# Mutating a minibinder against RsbRB

The target was the RsbT co-antagonist protein RsbRB from Bacillales. Its site was largely helical, with hydrophobic side chains set among polar ones.

Target sequence: MHRNRELYSFLSDKATQLTEDWYATLNKNDQVGVYSSPDPRVIEKLKQQNHQFHLHFFKIFTLEECQFFDLLDDWIDDIGSDEEHLNTPIYFILREFFRTQNQYLDYIEQFVALHEGKYTQAEVNAWNRVVVKVFSEVMERFTQANHRYANKIMMDQQQTIVELSSPIISLKDHTALLPLIGNIDTARGMSLLESTLQQCAEKSVTRLFIDLSGVHAIDEVSAHQLSQLIESLHLIGIDTTLSGLQPDIAMKAVKLQLPFDKVTVKSTLAQAINTII

Starting minibinder, 66 residues: MTKFEQIEAEMRQFIINANNQPPPEALKMERVELVILMVKVINDEITDDEFERLRVLLRKFNEAAQ

All structures and binding outcomes described here were computed rather than measured.

Helix 2 of the binder supplied most contacts, laying Val32, Val35 and Val39 against a target surface that included Met190, Leu193, Leu197 and Ile236. Helix 1 and the following loop met target His234, Leu235 and Gly237. Each variant was built on and compared with the current lead, the best design so far.

## p.Glu10Asp

In silico, p.Glu10Asp raised predicted affinity, and the variant became the current lead. The mutation shortened an acidic side chain on binder helix 1 while preserving its charge. Neither residue touched the target consistently, so contacts did not explain the gain.

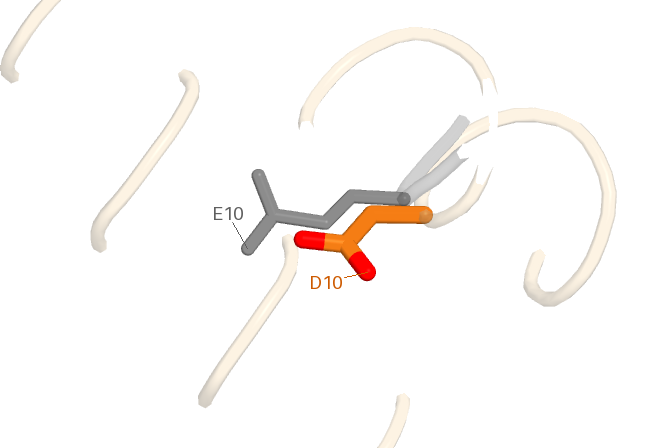
Close-up of p.Glu10Asp, with the old side chain gray and the new one orange; target residues, otherwise blue, were too distant to draw. Throughout, dashed lines are the polar contacts of just the one model drawn; some don't hold up in repeat predictions, and the text doesn't count them.

## p.Ile42Lys

For p.Ile42Lys, the model expected binding to rise, and the mutation joined Asp10 in the current lead. Both side chains at this helix 2 position only grazed target Gln228. Lysine may have suited an exposed edge better than hydrophobic isoleucine, but no new contact accounted for the result.

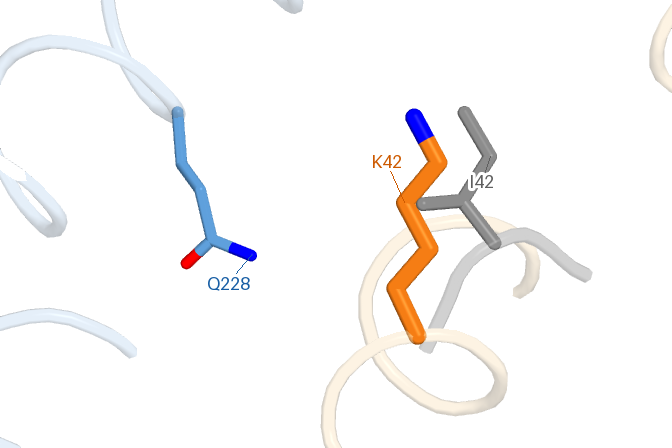
The p.Ile42Lys mutation beside target Gln228.

## p.Arg31Tyr

Adding p.Arg31Tyr was predicted to make binding far weaker, and it was discarded. On helix 2, arginine had hydrogen-bonded to the backbone of target Leu235 and rested against Ile236. Tyrosine kept only the Ile236 contact. Binder Met29 gained contact with target Glu202, but binder Asn19 and Pro23 lost target His234 and Gly237, respectively. Arginine's long, flexible hydrogen-bond donor may therefore have anchored this end of the interface.

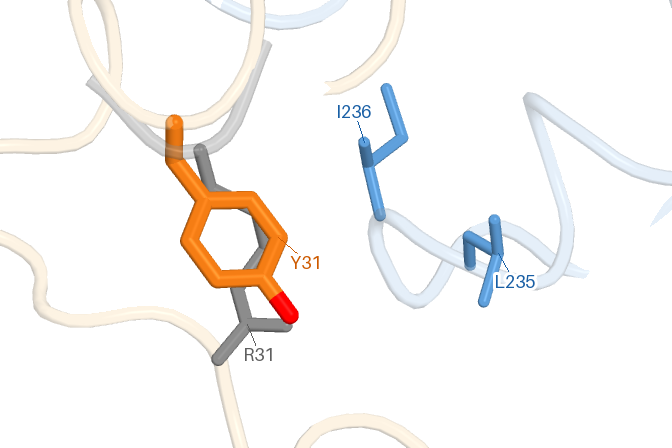
The p.Arg31Tyr mutation with target Leu235 and Ile236.

## p.Ile36Leu

In silico, p.Ile36Leu left predicted affinity about the same, so the current lead kept isoleucine. Leucine preserved this helix 2 position's contact with target Glu194 and also reached Leu193 and Leu197, while binder Val32 lost target Gln198. The gains and loss may have offset each other.

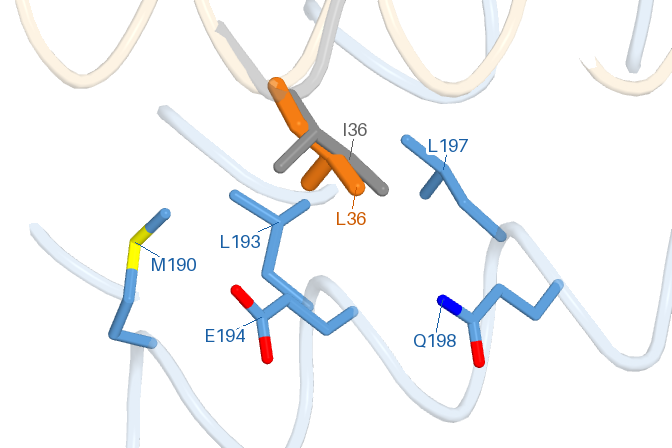
The p.Ile36Leu mutation among target Met190, Leu193, Glu194, Leu197 and Gln198.

## p.Val35Asn and p.Lys40Asp

For p.Val35Asn with p.Lys40Asp, the model expected binding to fall sharply, and neither was kept. On helix 2, Val35 had nestled against target Ser232, Leu235 and Ile236, and Lys40 against target Met190. The variant could not be placed reliably. Burying a polar amide or bringing an acid near target Glu194 could each have been costly, but their effects were not separated.

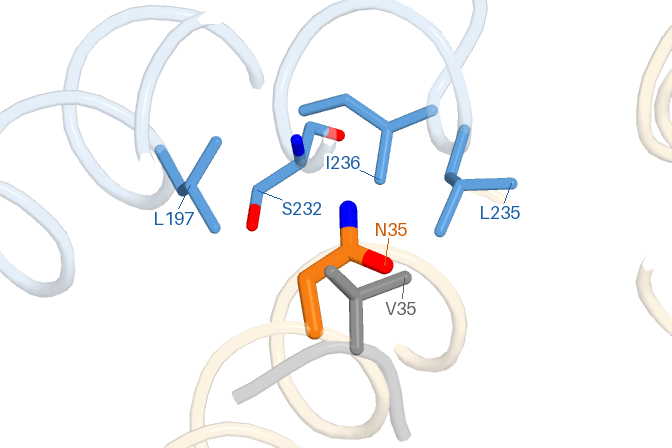
The p.Val35Asn mutation, laid onto the earlier design's pose, with target Leu197, Ser232, Leu235 and Ile236.

## p.Phe14Met and p.Lys42Thr

Adding p.Phe14Met and p.Lys42Thr was predicted to make binding weaker, leaving the current lead unchanged. Before and after, position 14 on helix 1 brushed target Leu235, and position 42 on helix 2 brushed target Gln228. These marginal contacts did not explain the decline.

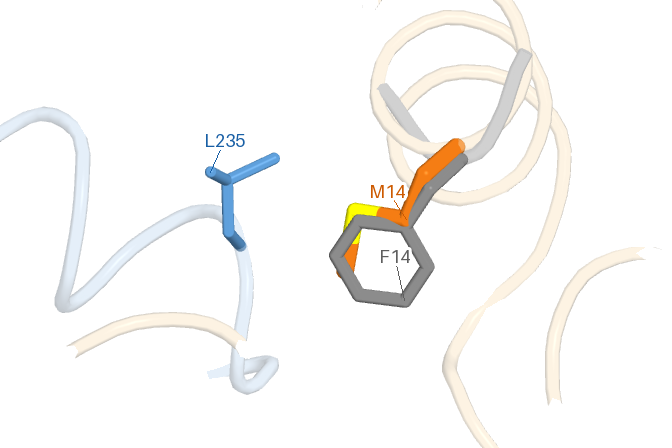
The p.Phe14Met mutation beside target Leu235.

## p.Val32Trp

In silico, p.Val32Trp greatly lowered predicted affinity and was dropped. Valine on helix 2 had fitted against target Leu197, Gln198 and Ile236, whereas tryptophan yielded no dependable binding arrangement. Its bulky indole ring probably exceeded the available space.

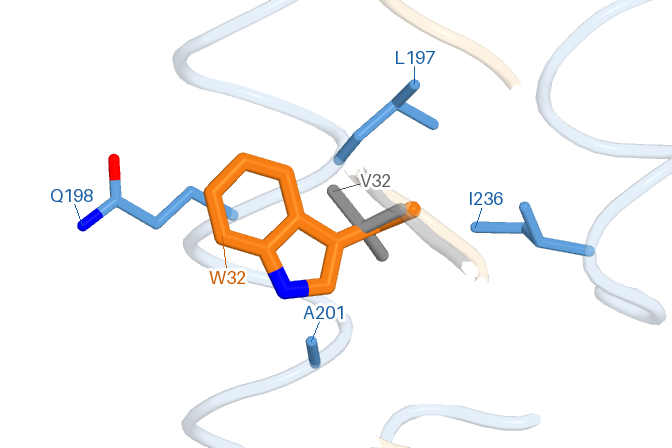
The p.Val32Trp mutation with target Leu197, Gln198, Ala201 and Ile236.

## p.Val32Ala and p.Lys40Ser

For p.Val32Ala with p.Lys40Ser, the model expected binding to fall steeply, and the pair was set aside. Both mutations shortened helix 2 side chains. Ala32 retained target Leu197 but lost Gln198 and Ile236, while Ser40 scarcely reached target Met190. Binder Asn43 also lost its hydrogen bond to target Gln228.

New contacts appeared from binder Met29 to target Glu202, and from binder Val35 and Ile36 to target Leu197. The helix may have resettled without replacing the packing that the larger side chains had provided.

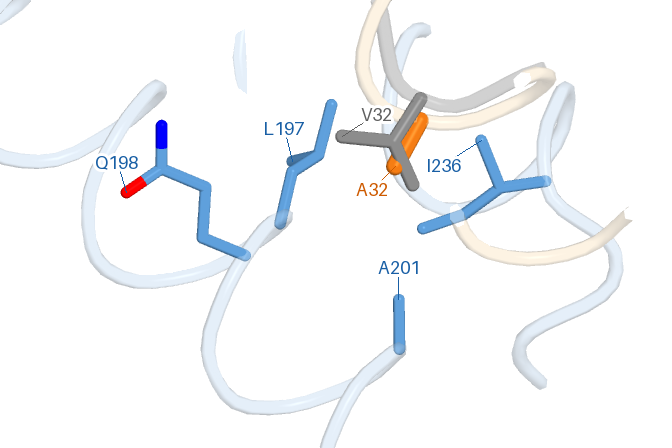
The p.Val32Ala mutation with target Leu197, Gln198, Ala201 and Ile236.

## p.Val32Met and p.Val35Ser

Adding p.Val32Met and p.Val35Ser was predicted to make binding much weaker, so both valines stayed. These helix 2 residues had shared target Ile236, and without them the binder's placement became uncertain. Methionine may have been too long, serine too small and polar, or both.

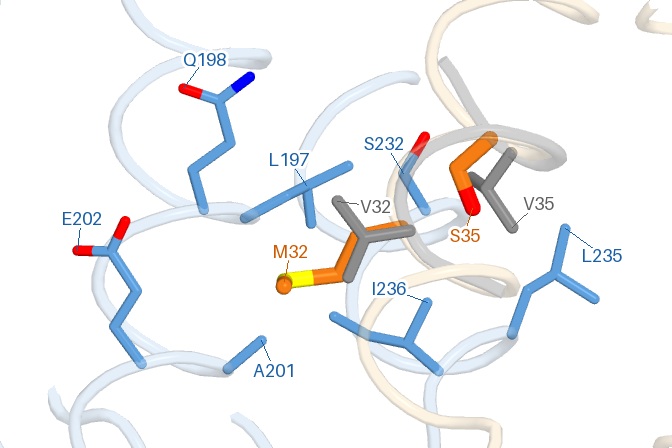
The p.Val32Met and p.Val35Ser mutations, laid onto the earlier design's pose, with target residues including Leu197, Gln198, Ser232 and Ile236.

## p.Phe14Trp

In silico, p.Phe14Trp lowered predicted affinity and was not retained. The larger ring on helix 1 turned a glancing touch of target Leu235 into closer packing. However, binder Val35 lost that same leucine, and binder Pro23 lost target Gly237. Tryptophan seemed to gain its contact at the expense of existing ones.

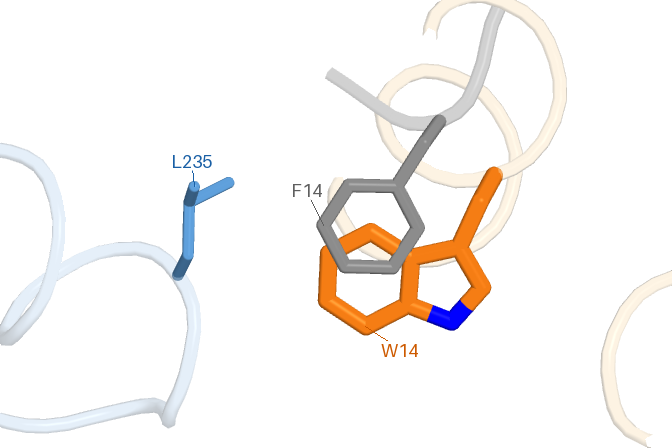
The p.Phe14Trp mutation beside target Leu235.

## p.Asn43His

For p.Asn43His, the model expected binding to fall, and the current lead kept asparagine. Histidine preserved the hydrogen bond from helix 2 to target Gln228 and added packing against it. The contacts thus offered no clear reason for the loss, although the smaller amide may have fitted this polar edge more easily.

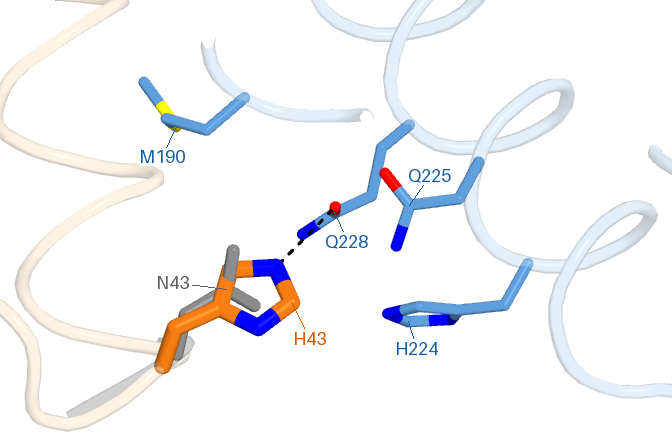
The p.Asn43His mutation with target Met190, His224, Gln225 and Gln228.

## p.Phe14Met

Adding p.Phe14Met alone was predicted to make binding far weaker, and it was rejected. Phenylalanine had only skimmed target Leu235, yet the methionine variant could not be positioned with confidence. The ring may have supported the binder's own helix packing. Contacts did not explain why the earlier pairing with p.Lys42Thr was less damaging.

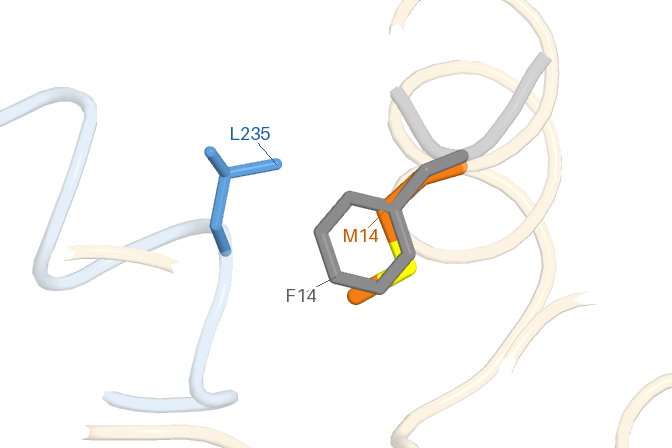
The p.Phe14Met mutation near target Leu235.

## p.Pro23Ala and p.Val32Arg

In silico, p.Pro23Ala with p.Val32Arg lowered predicted affinity drastically, and neither went forward. Pro23 in the binder's loop had leaned on target Gly237, and Val32 had occupied the patch around target Leu197 and Ile236. No reliable complex emerged for the variant. A long, charged arginine probably suited that patch poorly, though losing proline's rigidity could also have contributed.

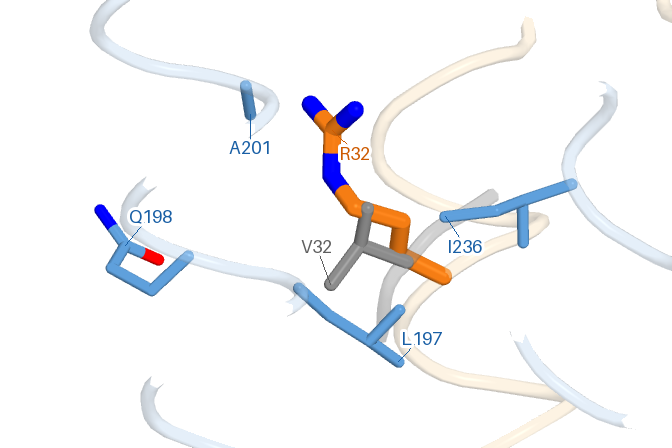
The p.Val32Arg mutation with target Leu197, Gln198, Ala201 and Ile236.

## p.Ala18Tyr

For p.Ala18Tyr, the model expected binding to fall, so alanine remained. This helix 1 residue had sat against target Leu235. Tyrosine kept that contact, pressed against His234, and hydrogen-bonded to the target backbone at His234 and Gly237. Binder Arg31 also gained a bond to the backbone of target Ile236.

In exchange, binder Asn19 and Lys28 lost their respective hydrogen bonds to target His234 and Ser204, and binder Pro23 left target Gly237. The displaced interactions may have been worth more than the new ones.

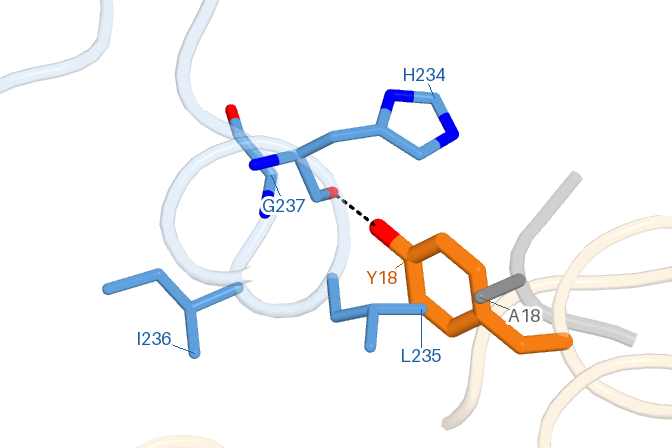
The p.Ala18Tyr mutation with target His234, Leu235, Ile236 and Gly237.

## p.Asn17His and p.Pro24Gly

Adding p.Asn17His and p.Pro24Gly was predicted to make binding tighter, and both entered the current lead. Neither position 17 on helix 1 nor position 24 in the loop held a lasting target contact, before or after. Glycine may have relaxed the loop, but contacts did not explain the gain, and neither mutation was tested alone.

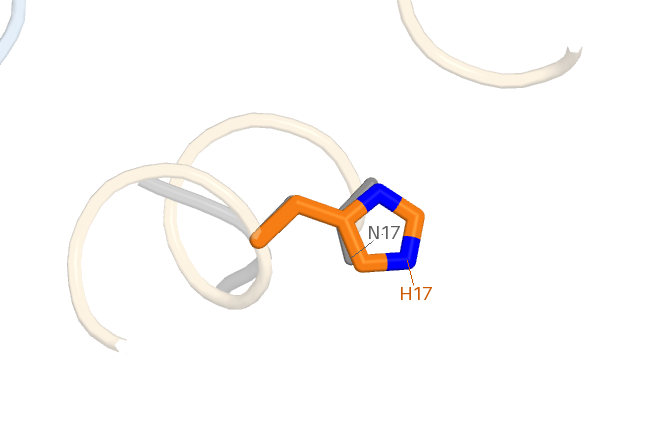
The p.Asn17His mutation, with no target residue near enough to draw.

## The final design

The best design combined p.Glu10Asp, p.Asn17His, p.Pro24Gly and p.Ile42Lys. Its predicted binding was far better than that of the starting design, and its interface was modelled with confidence.

Final sequence: MTKFEQIEADMRQFIIHANNQPPGEALKMERVELVILMVKVKNDEITDDEFERLRVLLRKFNEAAQ

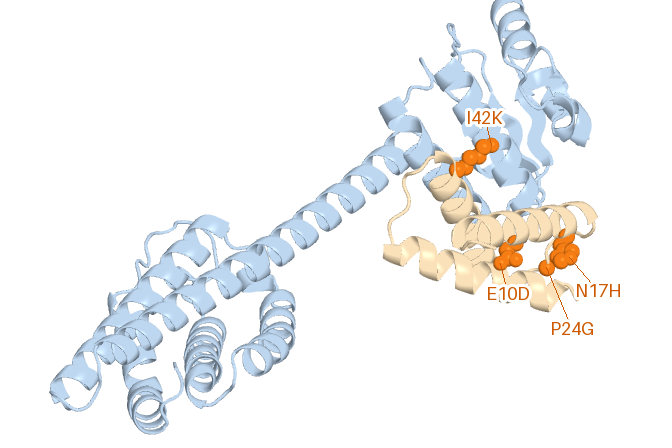
The final complex, with the target pale blue, the binder pale orange and side chains that differ from the start as orange spheres.

## What RsbRB wanted from a binder

The predictions favored compact hydrophobic side chains along binder helix 2: Val32 and Val35 around target Ile236, and Val39 against target Met190 and Leu193. Binder position 36 accepted isoleucine or leucine. Binder Ile15 and a small Ala18 covered target Leu235, while binder Pro23 and Met29 met target Gly237 and Ala201, respectively.

Polar side chains framed this patch in the favored design. Binder Arg31 hydrogen-bonded to the backbone of target Leu235, Asn19 to target His234, Lys28 to target Ala201 and Ser204, and Asn43 to target Gln228. Binder Lys40 formed a salt bridge with target Glu194. Several interface positions were never mutated alone, so their individual importance remained an inference.

The predictions disfavored bulk at binder positions 18 and 32, every tested combination that replaced Val32 or Val35, and the substitutions tried at Phe14, Arg31 and Asn43. Extra contacts did not help when they displaced existing ones. The favored course was to preserve the central interface and vary positions at or beyond its edge, though Phe14 showed that even a residue with little target contact could matter.